Researcher: The target is a PqqD family protein from a Candidatus Aenigmatarchaeota archaeon.

Target sequence: MENEFLMKRPLKASSLKVIEYIGGLYATFDGERYWRLEKWAWEILKLCDGKKSVAEIARIIAEDVQMSFEETIKGLKPILEEFEKAGFIKYV

Starting nanobody sequence: QLQLVESGGGLVQAGGSLRLSCTASGRTDVMGWFRQGPGKEREFVARIRWSDGSTYYADSVKGRFTISRDNAKNTLYLQMNSLKSEDTAVYYCAADDVERSVAMIYLLSWGKGTRVTVSS

A model of the two together, with the target as the first chain:
């Protein structure tokens, strides 16, 4: 387990607009490129407030879905990596 | 990159019907239609998930528009009935671009649009 990663604080980009339509969630920075988000991905992104560490986010998720902390970190890491690649988050 | 080609737009009288088509160059699961009227932002119209056939519609078109598919032709349809002047827009086909999507965030690919004009 990487302690440095667990202490990072992801922050959702303020420029990302998330639009909830009937039957879907869509994200865009500019009204030209759009992503479709799964609802659980949006729930994680909402926790990325620049104040909670990855560890704190994982504890919230683990309690909510009744999984171990370790399993939750394993699932969360690739999700946060993809958010960062898409520009949805940065670490503060 | 997934390519999407729309057809079927045109001029139609209010109360009339029109069917839009969209053919995709590759495999995808979630496809749909958006539209952009004059001076308006692009808005959601309808979507379908190929794998289970589930559909969703914007309230403004529910009961009038029907989204459907033809698996053999890899083609998405939008049947538009009881057309109103408010339905005048460029209609865009959109789909998850699975080749450029990673994990659970799906970059959308778009067609170039097909214009629908509803006259009174």
């Amino acid at each position: 387990m990487e302690n440095e990663f667990l202490m990072k604080r992801p922050l959702k980009a303020s420029s990302l607009k998330v639009i909830e339509y009937i039957g879907g969630l869509y994200a865009t920075f500019d009204g030209e490129r759009y992503w479709r988000l799964e609802k659980w991905a949006w729930e994680i992104l909402k926790l990325c407030d620049g104040k909670k560490s990855v560890a704190e986010i994982a504890r919230i998720i683990a309690e909510d879905v009744q999984m171990s902390f370790e399993e939750t970190i394993k699932g969360l890491k690739p999700i946060l990596e993809e958010f960062e690649k898409a520009g949805f988050i940065k670490y503060v | 990159q997934l390519q999407l080609v729309e057809s079927g737009g045109g001029l139609v009288q209010a109360g009339g019907s029109l069917r839009l088509s969209c053919t995709a160059s590759g495999r995808t699961d979630v496809m749909g239609w958006f539209r952009q009227g004059p001076g308006k932002e692009r808005e959601f119209v309808a979507r379908i998930r190929w794998s289970d056939g589930s559909t969703y519609y914007a309230d403004s078109v529910k009961g009038r528009f029907t989204i459907s598919r033809d698996n053999a032709k890899n083609t998405l349809y939008l049947q538009m009935n009881s057309l109103k002047s408010e339905d005048t827009a460029v209609y865009y086909c959109a789909a998850d671009d699975v080749e450029r999507s990673v994990a659970m965030i799906y970059l959308l690919s778009w067609g170039k649009g097909t214009r629908v004009t509803v006259s009174s």

All structures and binding effects discussed here are predictions, not measurements.

With residues numbered sequentially along each chain, the first step is Y106E in the binder's CDR3 loop. What happens?

Modeller: It is predicted to be strongly deleterious. Binder Y106 lies against target R36 and E38 and shares a backbone hydrogen bond with R36, but the variant cannot be placed reliably. Glutamate gives up the ring's packing surface and may be repelled by E38. The starting design remains the running best.

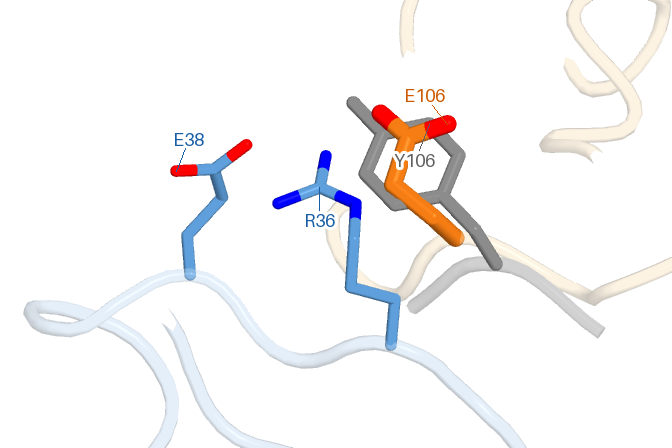
Y106E beside target R36 and E38, with the old side chain in gray, the new one in orange and target residues in blue. Only one of the repeated predictions is pictured each time, with dashes for its possible hydrogen bonds; the text goes by what most predictions agree on, which may be fewer bonds.

Researcher: What about R47V, at the edge of CDR2?

Modeller: That is predicted to stabilize the complex, and it becomes the running best. Binder R47 hydrogen bonds to the backbone of target G23, but also puts a positive charge near target R36. Valine only grazes target Y26, so relief from repulsion plausibly outweighs the lost bond.

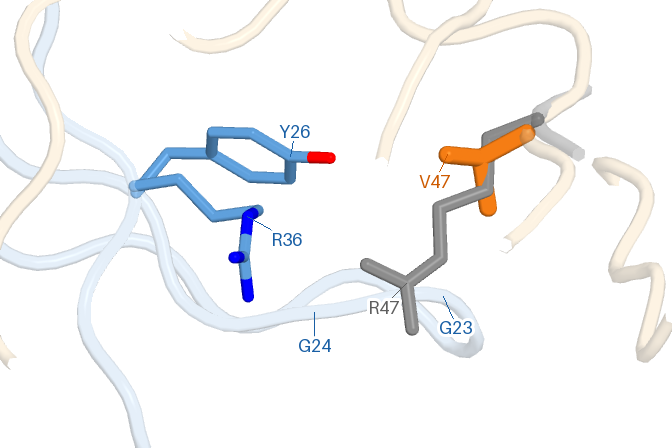
R47V with target G23, Y26 and R36.

Researcher: Keeping V47, how does D96E/L108I in CDR3 fare?

Modeller: The pair is predicted to destabilize the complex severely. Binder D96 forms a salt bridge with target R36, while binder L108 rests on target Y26 and Y34 and pairs its backbone with Y34. The variant has no dependable binding mode. Either the longer acid or the altered branching could be responsible.

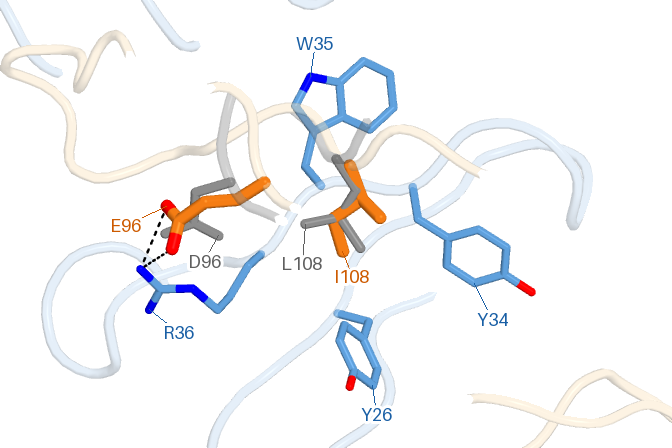
D96E/L108I with target Y26, Y34 and R36.

Researcher: And Y106R?

Modeller: A large deleterious effect is predicted, and the binder's placement becomes uncertain. Arginine might complement target E38, but it also brings a like charge toward target R36 and removes the ring that covers both.

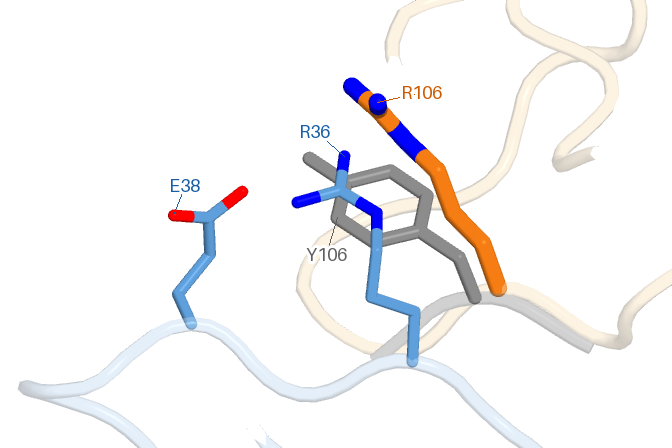
Y106R beside target R36 and E38.

Researcher: What does Y56K do, at the far end of CDR2?

Modeller: It is predicted to be highly destabilizing. Both tyrosine and lysine touch I22 and G23 in a target loop, so the contacts alone do not explain the loss. A flat ring may cover that loop better than a flexible, charged chain.

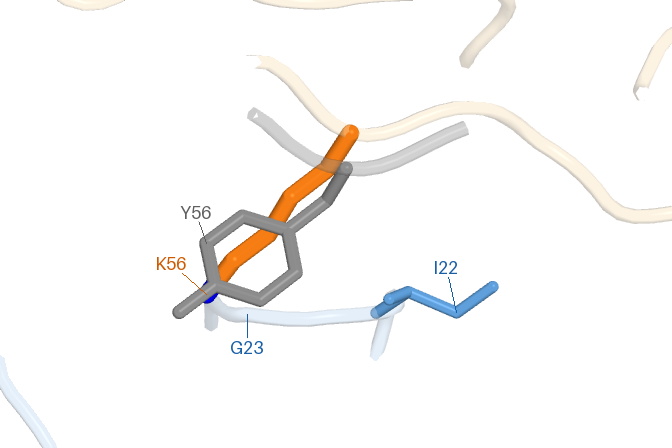
Y56K against target I22 and G23.

Researcher: How about I105K in CDR3?

Modeller: The prediction is strongly deleterious. Binder I105 nestles against target E82, F83 and F88, whereas the lysine variant finds no convincing arrangement. Burying a charge beside those phenylalanines probably costs more than pairing with E82 could repay.

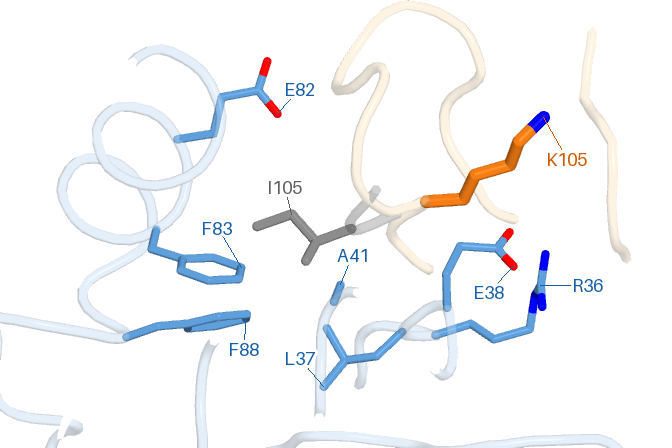
I105K among target L37, E82, F83 and F88.

Researcher: The next step combines A103N/L108F, both in CDR3. What is the result?

Modeller: Together they are predicted to destabilize the complex greatly, leaving its geometry unresolved. Binder A103 has no consistent target partner in the running best. Phenylalanine might crowd target Y26 and Y34 where leucine fits, but asparagine could also disturb the loop, and the effects cannot be separated.

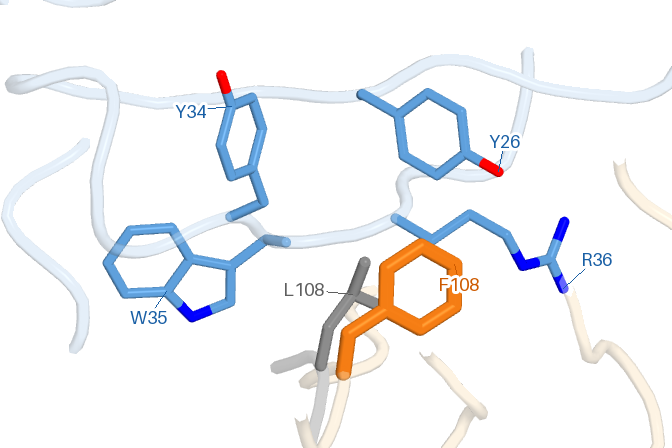
L108F with target Y26, Y34 and W35.

Researcher: What follows from R49G in CDR2?

Modeller: It is predicted to be very deleterious. Binder R49 sits near the like charge of target R36, but in the running best it also forms a salt bridge with target E38. Glycine makes no lasting contact, and a new hydrogen bond from binder Y106 to E38 apparently cannot compensate. Glycine may also loosen the loop.

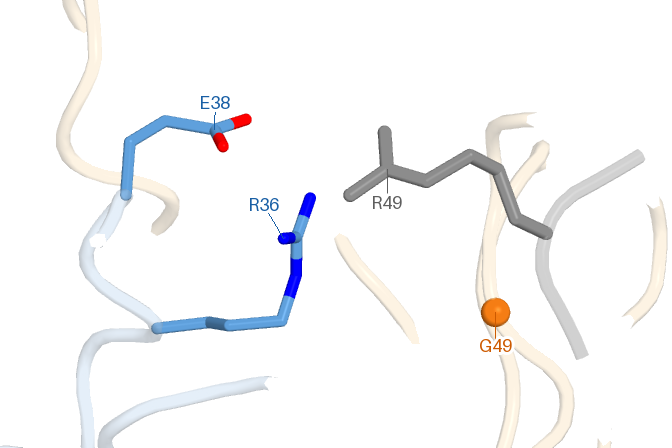
R49G near target R36 and E38.

Researcher: Back at binder position 56, what about Y56T?

Modeller: Threonine is predicted to be deleterious. It still meets target I22 and G23, so the partners offer no clear explanation. As with lysine, the missing aromatic face may be what matters.

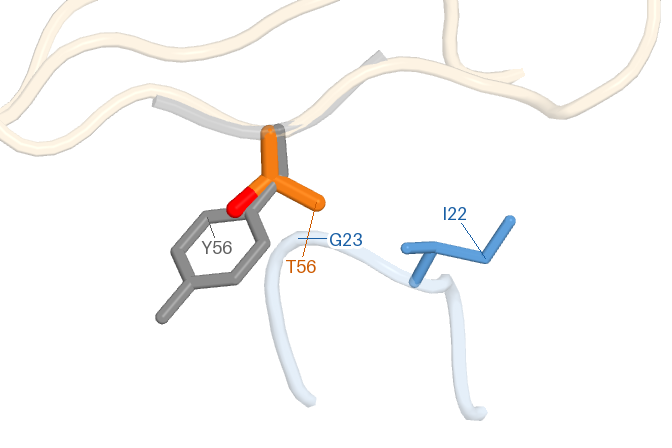
Y56T against target I22 and G23.

Researcher: How does Y106I compare with the running best?

Modeller: It is predicted to destabilize the complex. Isoleucine keeps the backbone hydrogen bond and the packing with target R36, but no longer reaches target E38. A short, branched side chain seems to cover this strand less well than tyrosine.

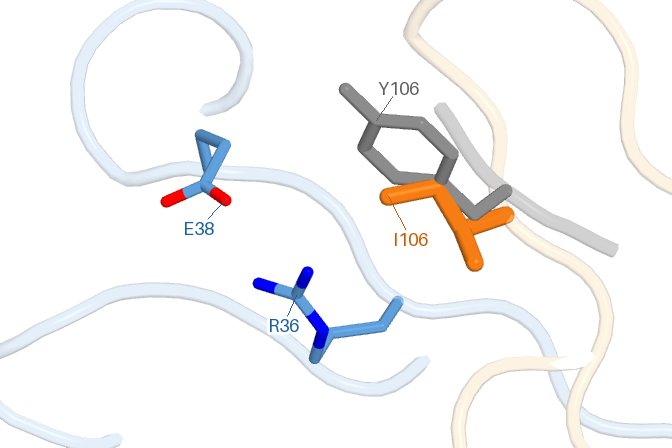
Y106I beside target R36 and E38.

Researcher: And V47L?

Modeller: That substitution is predicted to be strongly deleterious. Leucine presses against target Y26, which valine only brushes, so no lost contact accounts for the result. The extra bulk may crowd neighbouring side chains. V47 stays.

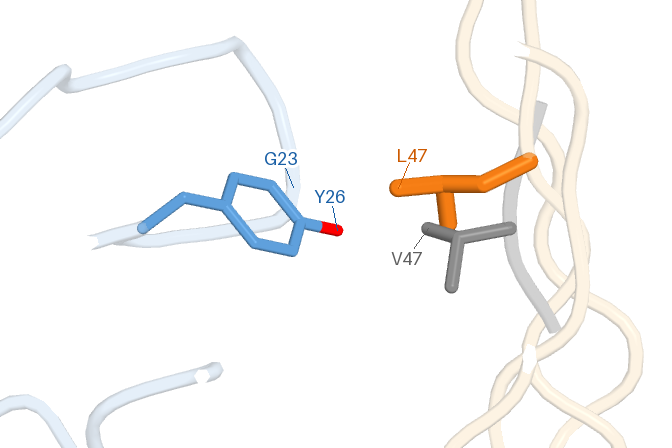
V47L near target G23 and Y26.

Researcher: What happens with L108K?

Modeller: Severe destabilization is predicted, with no trustworthy placement of the binder. Target Y26 and Y34 offer an aromatic surface that suits leucine's compact, nonpolar tip. Lysine probably fits it poorly and would have to shed water from its charged end.

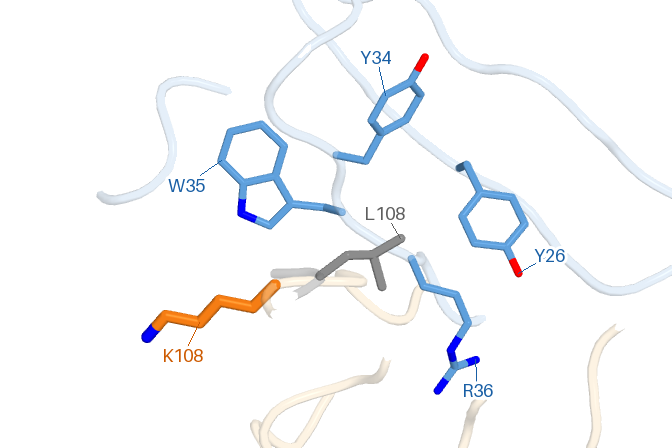
L108K laid onto the earlier design's pose, with target Y26, Y34 and W35.

Researcher: What about V30Q/M104F, in CDR1 and CDR3 respectively?

Modeller: The combination is predicted to be beneficial and joins V47 in the running best. Binder Q30 keeps valine's contact with target R36 and adds a hydrogen bond to target Y21. Binder F104 loses methionine's backbone hydrogen bond with target E38, but retains W40, A41 and I79 and extends to E82 and F83, all in target helices. This step alone cannot say which substitution helps.

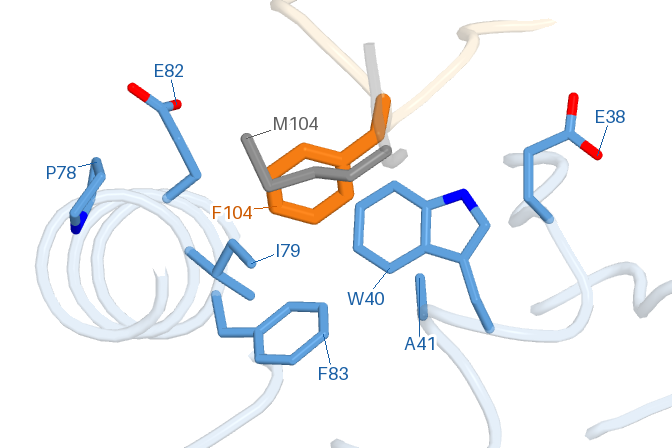
M104F among target W40, A41, I79, E82 and F83.

Researcher: What if Q30V restores the valine while F104 stays?

Modeller: This is predicted to stabilize the complex further, giving a new running best. The hydrogen bond to target Y21 disappears, contact with target R36 persists, and binder I105 now touches target L37. Glutamine's bond may not repay the cost of fixing a flexible polar chain in place. The design now differs from the R47V variant only by M104F, which ties the predicted gain over that variant to phenylalanine.

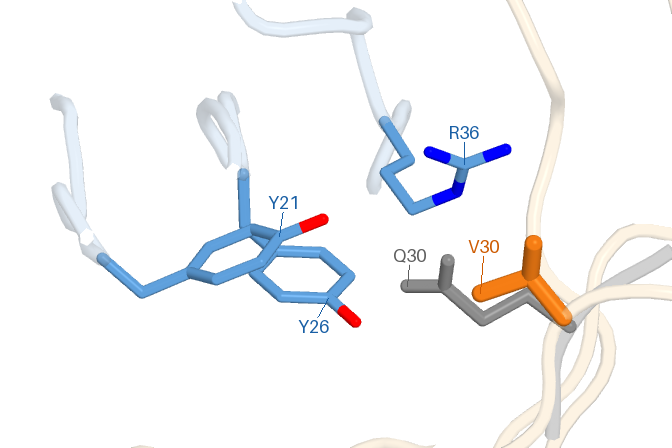
Q30V with target Y21, Y26 and R36.

Researcher: On that background, what does L107N in CDR3 do?

Modeller: It is predicted to be deleterious. Binder L107 leans on target W35, and asparagine replaces this with hydrogen bonds to target R33 and W35. Elsewhere, binder R42 meets target Y34, and binder Y106 touches and hydrogen bonds to target E38. However, binder A103 and I105 leave target E82 and L37, respectively. The new interactions seem to be worth less than the packing given up.

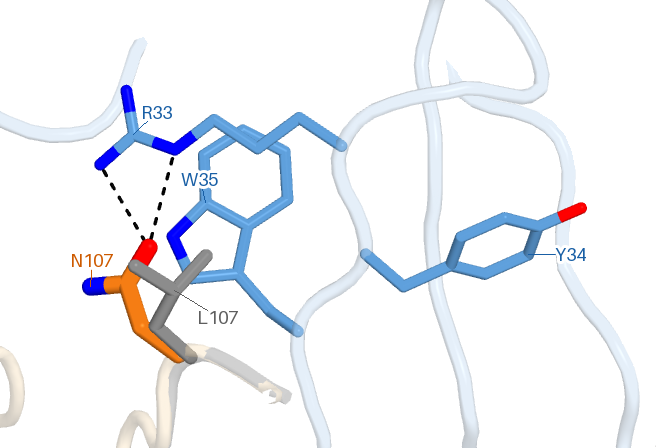
L107N beside target R33, Y34 and W35.

Researcher: How does Y106M fare?

Modeller: Methionine is predicted to destabilize the complex substantially. It preserves both the backbone bond and the side-chain contact with target R36, although binder I105 loses target L37. Those changes hardly explain so large an effect, but every replacement tried here is consistent with a preference for tyrosine's rigid ring.

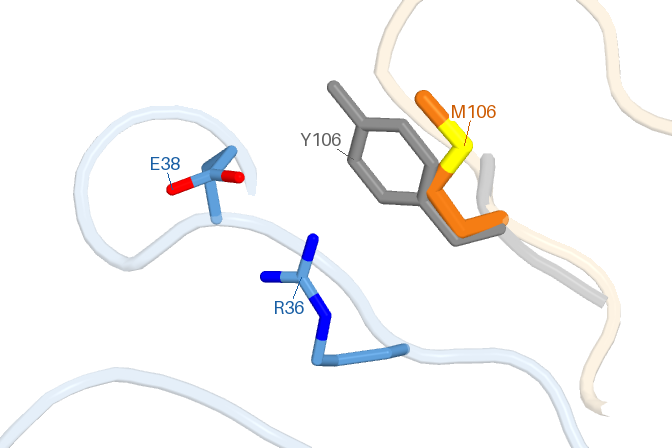
Y106M beside target R36 and E38.

Researcher: And F104L?

Modeller: The predicted effect is strongly deleterious. Leucine keeps target W40, A41 and I79, touches E38 and regains the backbone bond there, but falls short of E82 and F83. Nearby, binder V102 replaces A103 against target E82, binder Y106 meets target E38, and binder I105 loses target W35. Methionine has the same backbone bond and also ranks below phenylalanine, which suggests that filling the space between the helices matters more.

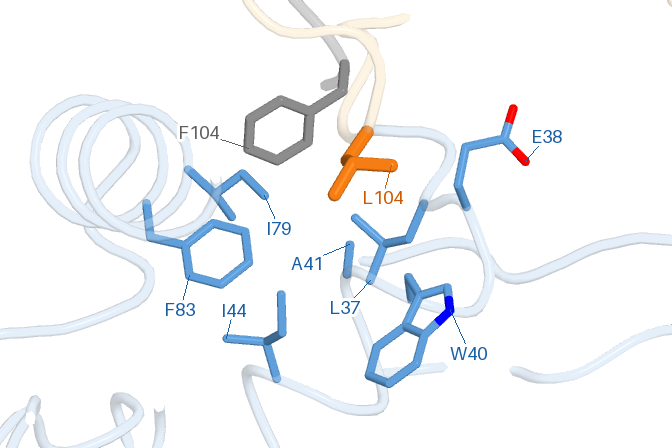
F104L among target E38, W40, A41, I79 and F83.

Researcher: What comes of V30Q/L107I?

Modeller: A major destabilization is predicted. Binder Q30 again bonds to target Y21, while binder I107 only skims target Y34 and W35. Binder R49 loses its salt bridge to target E38. In exchange, binder E41 forms a salt bridge with target K17, binder V102 touches target E82, and binder F104 pairs its backbone with target E38. Glutamine is already disfavoured on its own, so isoleucine's share of the loss is uncertain.

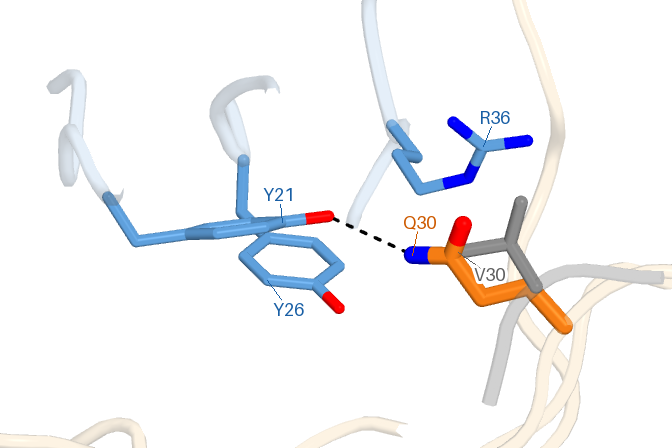
V30Q with target Y21, Y26 and R36.

Researcher: What about L107Y/L108G?

Modeller: This pair is predicted to be highly deleterious. Binder Y107 still lies on target W35, and binder G108 keeps the backbone bond to target Y34, but leucine's packing against Y26 and Y34 is gone. Binder Y106 also gains target E38, while binder A103 loses target E82. The missing side chain at 108 is a plausible cause, though neither substitution is tested alone.

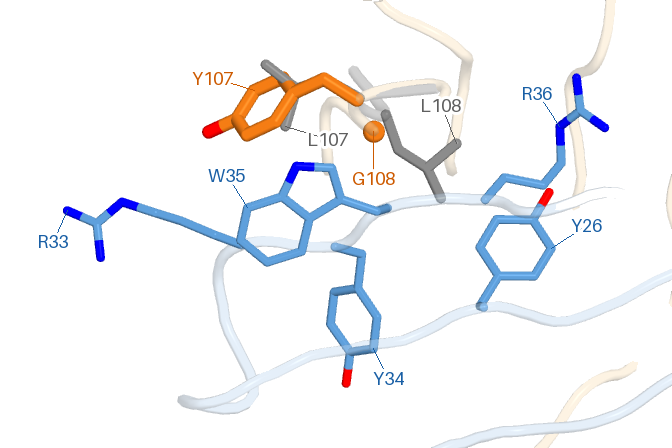
L107Y/L108G with target Y26, Y34 and W35.

Researcher: Which design is best overall?

Modeller: The one carrying R47V/M104F. It is predicted to form a far more stable complex than the starting design, and its interface is modelled with confidence.

Final sequence: QLQLVESGGGLVQAGGSLRLSCTASGRTDVMGWFRQGPGKEREFVAVIRWSDGSTYYADSVKGRFTISRDNAKNTLYLQMNSLKSEDTAVYYCAADDVERSVAFIYLLSWGKGTRVTVSS

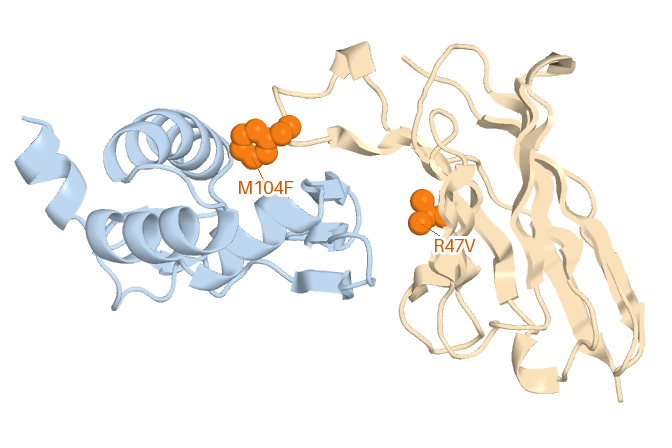
The whole final complex, with the target in pale blue, the binder in pale orange and the R47V and M104F side chains as orange spheres.

Researcher: What does this target want from a binder?

Modeller: The predictions favour a largely hydrophobic CDR3. Binder F104 supplies a ring between the target helices bearing W40 and F83, and I105 adds nonpolar bulk against target L37, F83 and F88. Binder Y106 and L108 pair their backbones with target R36 and Y34, with tyrosine and leucine preferred over the alternatives tried. Between them, a leucine at 107 covers target W35.

Around target R36, the favoured binder has aspartate at 96 for the salt bridge, small neutral valines at 30 and 47, and arginine at 49, where it can reach target E38. Binder Y56 offers an aromatic face to the target loop from Y21 to G23. Binder F34, F44 and W110 also meet target tyrosines, although no step varies them.

The predictions argue against new charges at binder positions 56, 105, 106 and 108, against side chains larger than valine at 47, and against giving up close packing merely to add a hydrogen bond.